Q: How can an antibody cover a patch of greasy side chains while satisfying the glutamines and glutamates around it? That is the problem at this site on the DUF2922 domain-containing protein from Vagococcus.

The target is: MKLLKMYFFNEDGQPTSIIPRIEHKNLTAEQVRLFMEQLIELELFYHKGQQKFATIDKAKYVDTKVTHLF

The starting Fv is: VH: EVQLQQSGPELVKPGASVKISCKASGYTFTYGYINWVKQSHGKSLEWIGDINTRSGKPSYNQKFKARATLTVDKSSSTAYMELRSLTSEDSAVYYCVKLVLDIQTFEEKIVWGTGTTVTVSS VL: DIVMTQSPASLAVSLGQRATISCRASKSDGSLSPIATHWYQQKPGQPPKLLIYLLSFLSSGVPVRFSGSGSGTDFTLNIHPVEEEDVATYYCQHTFYKSWTFGSGTKLEIK

The two are predicted to dock like this:
């Protein structure tokens, strides 16, 4: 199973992130970047009066394998 | 649920002005932008402009910049689009439109207002 | 200056066949790609209905016979198989740094 993780900075330069709750979308790097660009451009989310997603940091898929030994 | 309720139809004479309202509900009005779109009967869609509802700062399509004015009233959660110096080519349906992102489902929604028909006749 | 090209302007397709609609967007100097691309279906007396967002994702409730694809500035909407209820006008839409641009539309009819 792989999870998409998207990373941003808020208006104060502090890190923020999104891990979507859907496991079956296969997104390209361009699609992920386009979503993240729209998110910061639309100014839709605030925390304590500051934009929660102000600049893009990075995004990655994290693929975790669990091998049971016993 | 995000909803955009627009004012009713307008019948106006050439050279007059019209001011269309768009009352928003179901979200925090000062978050994001309200867009305005024109659609002439049976024709394509044209973007008029948008307005940041927190700052009140508008942006315009150059085609409309001389005749359109976008404003907001935060206390009533209402956006306005005024169009001046009307001609028959301004007869159309006008929509306010909001783009919304669901960050948990990674989905995009576009909420269209109820539409306001403007008829310009002599 | 933004250049928008949607083709064809009208399309007649037999039931059960494939309809293909194309859209290309660029600035007049070719310097920018669209930030986002969407496809809409509109029936008379209704506002446009979102079909496809982020190039190829189906909006909730849209049948899988609709598909979107493309890269750079060239995009395609496919409908396969075409059904009677698909009679409508279809629009592409691109955003260029907060600015919206719509295609001129494609009217789909059943022949």
């Amino acid at each position: 199973m792989k999870l998409l993780k998207m990373y941003f900075f808020n208006e104060d330069g502090q890190p923020t992130s999104i891990i979507p709750r859907i496991e079956h979308k296969n997104l390209t790097a361009e699609q992920v970047r386009l979503f993240m660009e729209q998110l910061i451009e639309l100014e839709l989310f605030y925390h304590k009066g500051q934009q929660k997603f102000a600049t893009i940091d990075k995004a990655k898929y994290v693929d975790t394998k669990v091998t049971h030994l016993f | 649920e995000v909803q955009l309720q627009q004012s009713g139809p307008e019948l106006v004479k050439p050279g007059a002005s019209v001011k269309i309202s768009c009352k928003a509900s179901g979200y925090t009005f000062t978050y994001g932008y309200i867009n305005w779109v024109k659609q002439s009967h049976g024709k394509s869609l044209e973007w008029i402009g948008d307005i940041n509802t927190r700052s009140g700062k508008p942006s315009y399509n150059q085609k409309f910049k001389a005749r359109a004015t976008l404003t907001v009233d935060k206390s009533s959660s209402t956006a306005y689009m005024e169009l001046r110096s009307l001609t028959s080519e301004d007869s159309a349906v006008y929509y306010c439109v909001k783009l919304v992102l669901d960050i948990q489902t990674f989905e995009e929604k576009i909420v269209w207002g109820t539409g306001t028909t403007v008829t310009v006749s002599s | 200056d933004i250049v928008m090209t949607q083709s064809p302007a009208s399309l007649a397709v037999s039931l059960g066949q494939r309809a293909t609609i194309s859209c290309r967007a660029s600035k007049s100097d070719g310097s920018l790609s669209p930030i986002a691309t969407h496809w809409y279906q509109q029936k008379p007396g209704q506002p446009p209905k979102l079909l496809i967002y982020l190039l190829s994702f189906l909006s909730s409730g849209v049948p899988v016979r609709f598909s979107g694809s493309g890269s750079g500035t060239d995009f395609t909407l496919n409908i396969h198989p075409v059904e009677e209820e698909d009679v409508a006008t279809y629009y592409c839409q691109h955003t260029f740094y907060k600015s919206w641009t719509f295609g001129s539309g494609t009217k789909l009819e059943i022949k």

A: Every structure and binding effect described here is predicted by computation, not measured. Numbering is sequential along each chain; binder residues are marked heavy or light, and unmarked ones are the target's.

Initially, heavy L101, I103 and F106 in CDR-H3 cover a hydrophobic surface that includes F35, L39 and F45. Heavy G32, Y33 and N52 hydrogen-bond to E43, while light CDR-L2 lies against Q31 and L34.

Q: What comes of heavy Y31->T with light Y97->W as a first step?

A: The pair is predicted to be neutral, so the start remains the running best. Heavy T31 keeps the tyrosine's contact with L44 but not Y46, and either ring at light 97 only grazes E41. A new hydrogen bond from heavy E108 to Q38 may offset the loss.

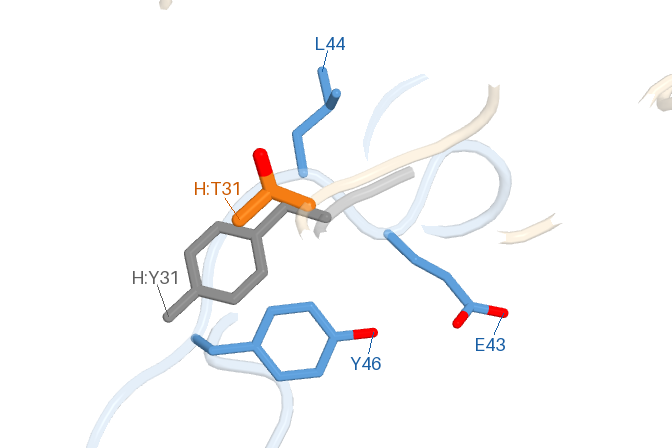
Heavy Y31->T near E43, L44 and Y46, with the old side chain gray, the new one orange and target residues blue. Only one of the repeated predictions is pictured each time, with dashes for its possible hydrogen bonds; the text counts only contacts that most of the models share.

Q: And light S56->L with light Y97->L?

A: Computed binding goes down. Leucine cannot make the hydrogen bond that light S56 offers Q31, and light 97 stays marginal. Heavy I103 also leaves F53 and light L54 leaves L34, so the cost may be spread out.

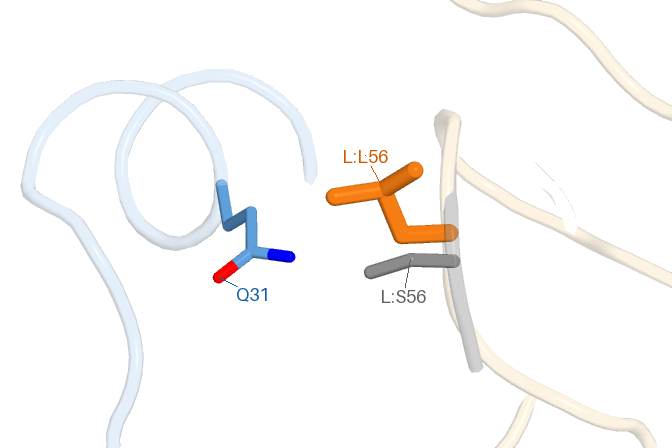
Light S56->L beside Q31.

Q: What about light S56->N with light F57->Y?

A: Predicted binding is far weaker. The tyrosine adds contact with K25 and a hydrogen bond to the N26 backbone, but the asparagine fails to bond to Q31, and light L54 comes off L34 and F35. The new contacts seem a poor trade for that hydrophobic packing.

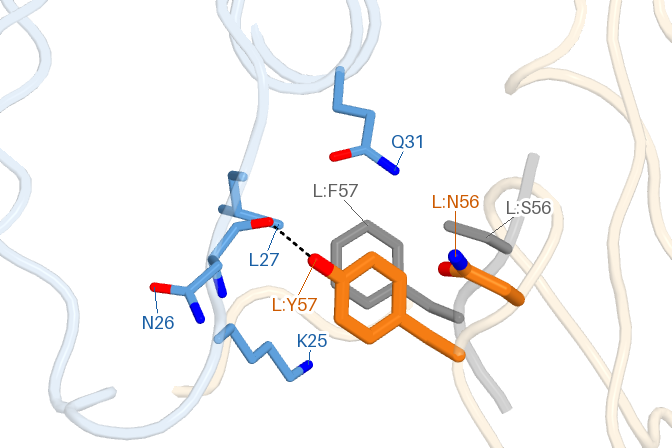
Light F57->Y and S56->N with K25, N26, L27 and Q31.

Q: Suppose heavy L101->R and Q104->L come with light F57->L and K98->R?

A: This design is predicted to bind far worse, and it cannot be placed reliably on the target. Heavy L101 ordinarily nestles among F35, Q38, L39, L42 and L44. Burying a charge there is a plausible cause, though the other changes may contribute.

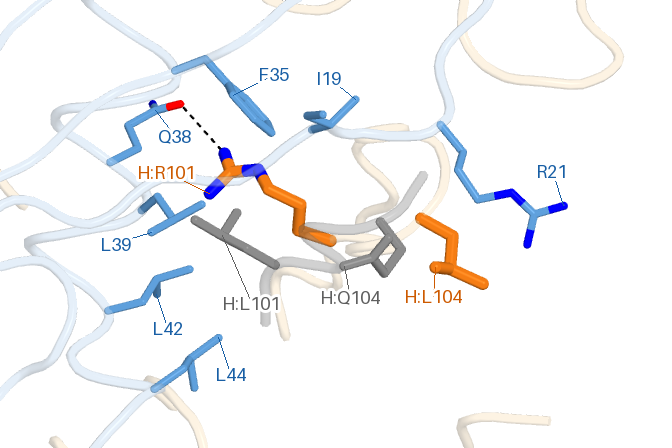
Heavy L101->R and Q104->L with R21, F35, L39 and L42.

Q: How does heavy L99->I fare with light P34->G, Y53->G and F57->L?

A: Computed binding is about unchanged. Heavy I99 still meets L42, and the glycines replace residues with little target contact. Light L57 gives up the ring's packing against L27 and Q31, and light S56 loses its hydrogen bond, while light L55 gains F35. That bond is apparently dispensable in some settings.

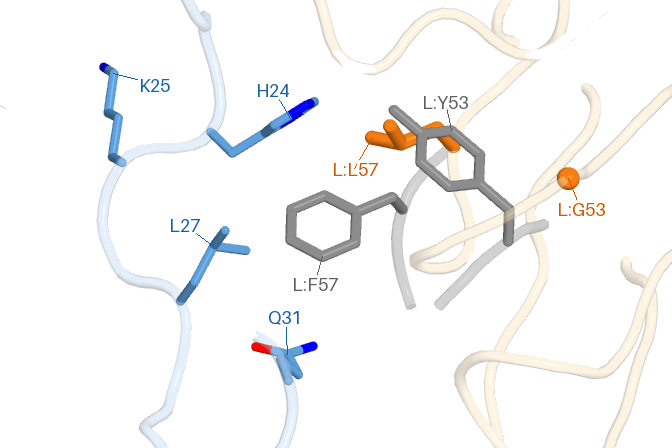
Light F57->L and Y53->G near H24, K25, L27 and Q31.

Q: What happens with heavy R54->G, K98->L and L101->T, plus light P34->I?

A: The result is far inferior by the score, with no dependable pose. Heavy K98 and light P34 are peripheral beforehand, whereas heavy R54 rests on Y46 and heavy L101 is central. Removing the arginine and putting a small, polar threonine in the hydrophobic patch could both hurt.

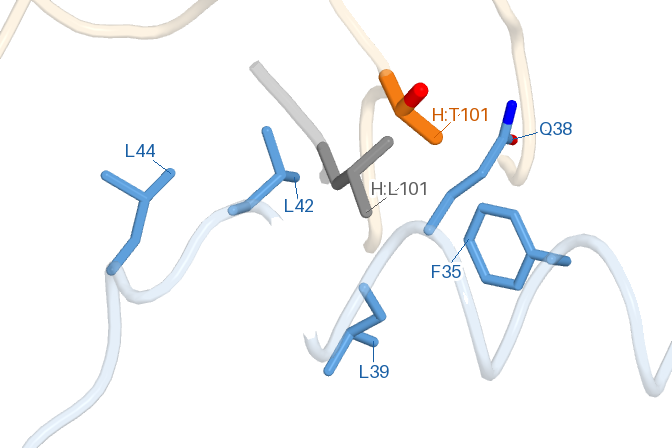
Heavy L101->T among F35, Q38, L39, L42 and L44.

Q: And heavy R54->F with heavy E107->L?

A: These are predicted to be strongly deleterious, and the binding mode becomes uncertain. In the running best, heavy R54 lies against Y46 and heavy E107 only brushes F35. Both changes exchange a charge for a hydrophobe, but those contacts do not explain so large a drop.

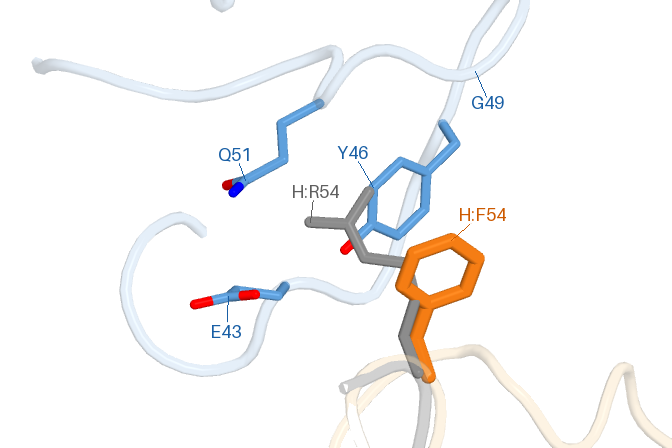
Heavy R54->F laid onto the earlier design's pose, near E43, Y46, G49 and Q51.

Q: What do heavy L99->F and F106->Q do?

A: Computed binding falls steeply, again without a trustworthy pose. Heavy F106 normally gathers L4, M6, P20, L27 and F35 around its ring, a setting that probably suits a polar amide badly. Phenylalanine at heavy 99 might also crowd L42.

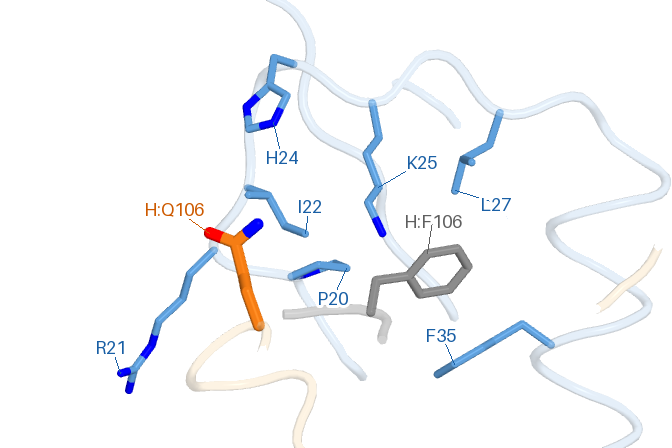
Heavy F106->Q overlaid on the earlier design's pose, with P20, I22, L27 and F35.

Q: What about heavy V100->L with heavy I103->V?

A: This pair is predicted to bind better and becomes the running best. Heavy V103 keeps I18, L39 and F45 while dropping F53, and heavy 100 still just skims L44. Heavy E108 gains a hydrogen bond to Q38 as light K98 loses its salt bridge to E43. A smaller branched hydrophobe seems sufficient, but the source of the gain is unclear.

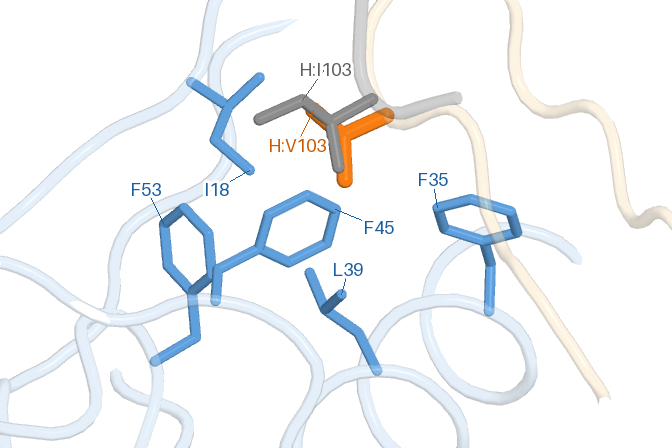
Heavy I103->V with I18, F35, L39, F45 and F53.

Q: From there, what of heavy L100->S, F106->W and E108->F with light S56->T?

A: Predicted binding is weaker. Heavy W106 loses L4, M6, I22 and L27 and meets I18, R21 and L39 instead, suggesting that it is too bulky for the phenylalanine's niche. Heavy F108 swaps a hydrogen bond for broad packing, heavy S100 stays marginal, and light T56 still bonds to Q31.

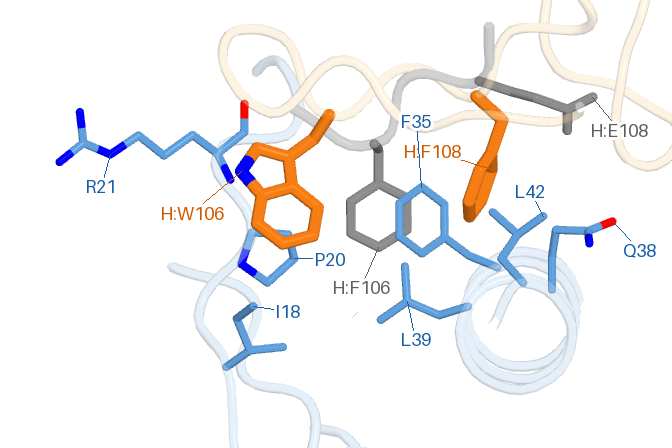
Heavy F106->W and E108->F with I18, P20, F35, Q38 and L39.

Q: And light P34->A with light T95->V?

A: The design is inferior by the score. In the running best, light P34 in CDR-L1 rests against E30, R33 and L34, and alanine holds none of them. Light I35 picks up E30 and L34, perhaps too little compensation, while light V95 scarcely reaches Q38.

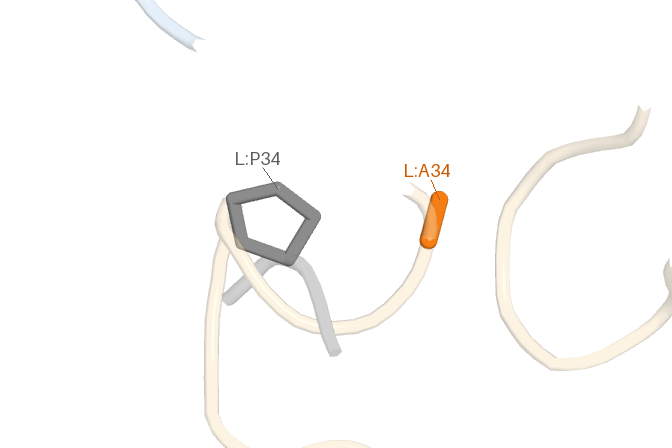
Light P34->A, with the old binder laid onto the new pose and no target residue close enough to draw.

Q: What follows from heavy Y33->A, D102->N and Q104->L with light S99->P?

A: Computed binding goes down sharply. Alanine removes heavy Y33's packing against L42 and E43 and its hydrogen bond to E43; neighboring heavy G32 loses its backbone bond too. That looks like the main damage, since heavy L104 keeps the backbone bond to R21 and the other changed positions have little or no contact.

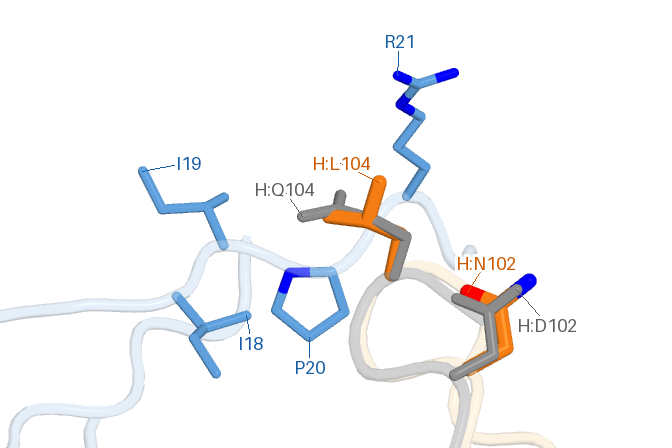
Heavy Q104->L and D102->N beside I18, I19, P20 and R21.

Q: How about heavy L99->M with light F57->L?

A: Predicted binding is stronger, and both changes join the running best. Heavy M99 retains L42 but releases Q38, and light L57 this time preserves contact with L27 and Q31. Light L54 gains a backbone hydrogen bond to Q31, although heavy Y33 loses its bond to E43. CDR-L2 may sit better, but neither change can be credited alone.

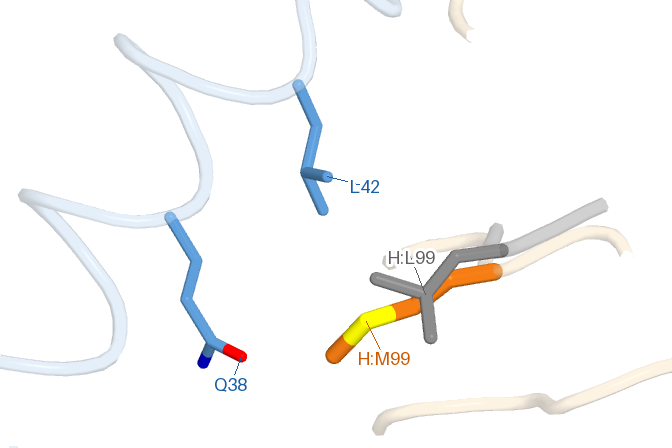
Heavy L99->M next to Q38 and L42.

Q: What about heavy L101->I, E108->I and I110->P with light P34->A?

A: Together they are predicted to be beneficial, and all carry forward. Heavy I101 keeps the leucine's partners, while heavy I108 trades a hydrogen bond to Q38 for packing against F35 and Q38, plausibly extending the hydrophobic cover. Light A34 meets E30, where the proline by now has no steady contact. Heavy 110 stays off the target, and heavy Y33 regains its bond to E43.

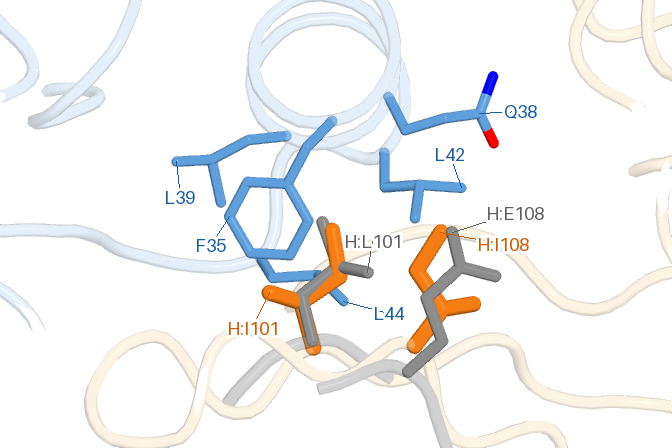
Heavy L101->I and E108->I with F35, Q38, L39, L42 and L44.

Q: And heavy Y33->H, E107->D and I108->V with light L54->F?

A: That combination is predicted to bind worse. Heavy H33 bonds to E43 but lacks the tyrosine's packing, and the shorter heavy V108 loses Q38 and hardly reaches F35. These losses may outweigh light F54's added contact with Q38. Heavy 107 remains peripheral.

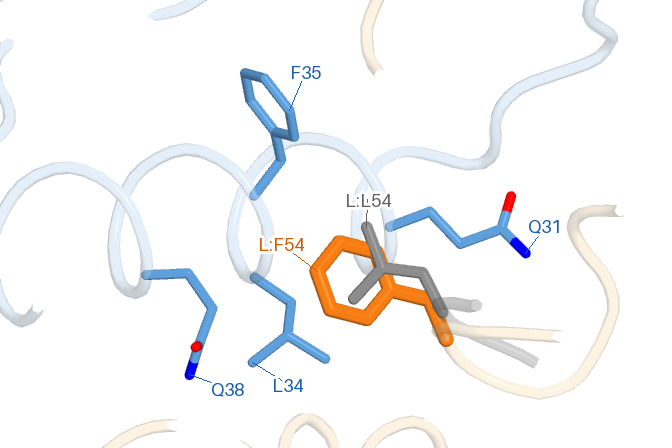
Light L54->F with Q31, L34, F35 and Q38.

Q: What is the effect of heavy I101->D and D102->R?

A: Predicted binding is much weaker. Heavy D101 loses Q38 and L42 and leaves a carboxylate against F35, L39 and L44, where shedding water is probably costly. Heavy 102 merely grazes F35 before and after.

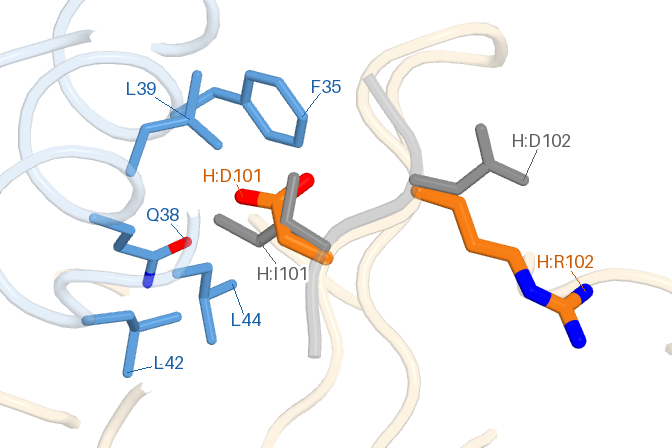
Heavy I101->D and D102->R near F35, Q38, L39, L42 and L44.

Q: How do heavy Y33->A, I101->M, V103->P and Q104->L fare?

A: Computed binding drops. Heavy A33 lets go of L42 and E43, and heavy P103 of I18, L39 and F45. Heavy M101 exchanges F35 for F45, while the backbone bond to R21 survives. Heavy F106 also leaves L4, M6 and L27, suggesting that the loop is reshaped.

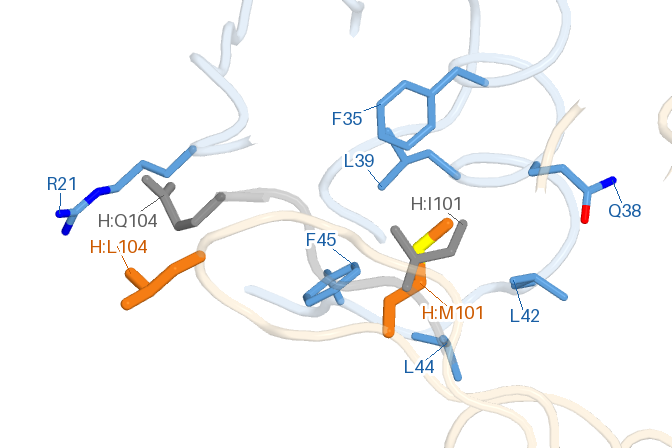
Heavy I101->M and Q104->L with R21, F35, L39, L42 and F45.

Q: And heavy V103->D with light S56->T?

A: This step is predicted to be strongly deleterious. Heavy D103 abandons I18, L39 and F45, and heavy I101 loses F35 and Q38. Light T56 keeps the bond to Q31, so a charge facing hydrophobic residues is the likelier cause.

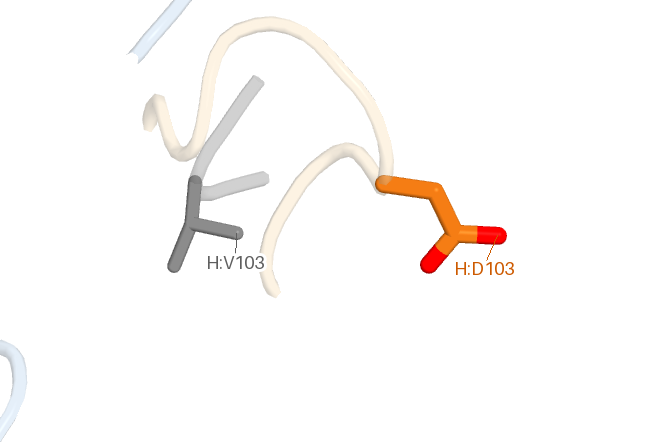
Heavy V103->D, with the old binder laid onto the new pose and no target residue near enough to show.

Q: Which design comes out best overall?

A: The one carrying heavy L99->M, V100->L, L101->I, I103->V, E108->I and I110->P, with light P34->A and F57->L. It is predicted to bind far better than the start, and its modelled interface is confident.

Its sequence is: VH: EVQLQQSGPELVKPGASVKISCKASGYTFTYGYINWVKQSHGKSLEWIGDINTRSGKPSYNQKFKARATLTVDKSSSTAYMELRSLTSEDSAVYYCVKMLIDVQTFEIKPVWGTGTTVTVSS VL: DIVMTQSPASLAVSLGQRATISCRASKSDGSLSAIATHWYQQKPGQPPKLLIYLLSLLSSGVPVRFSGSGSGTDFTLNIHPVEEEDVATYYCQHTFYKSWTFGSGTKLEIK

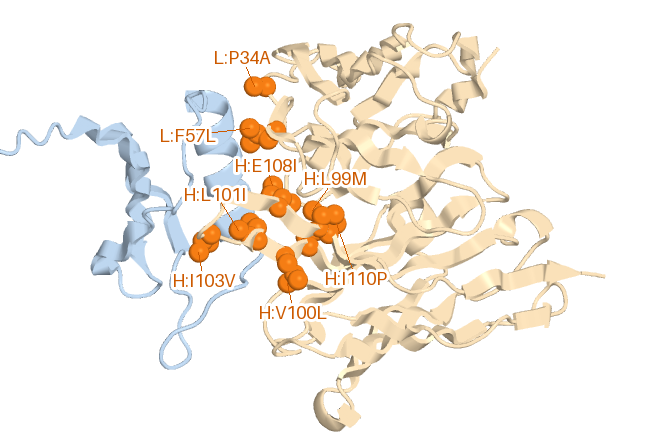
The whole final complex, with the target pale blue, the binder pale orange and side chains that differ from the start as orange spheres.

Q: So what does this target want from a binder?

A: The predictions favor a hydrophobic CDR-H3, though grouped changes make each preference an inference. That means leucine or isoleucine at heavy 101, valine at heavy 103, phenylalanine at heavy 106 reaching L4 and M6, and isoleucine at heavy 108 over F35. Heavy M99 covers L42, and heavy 104 pairs with R21 through its backbone.

At the rim, they favor tyrosine at heavy 33, which both packs and joins heavy G32 and N52 in bonding to E43. Light L54, S56 and L57 fit around Q31, and heavy R54 is best kept against Y46. The salt bridge to E43 appears optional.

They disfavor charged or polar side chains at heavy 101, 103 and 106, proline at heavy 103, tryptophan at heavy 106, and anything smaller in place of heavy Y33.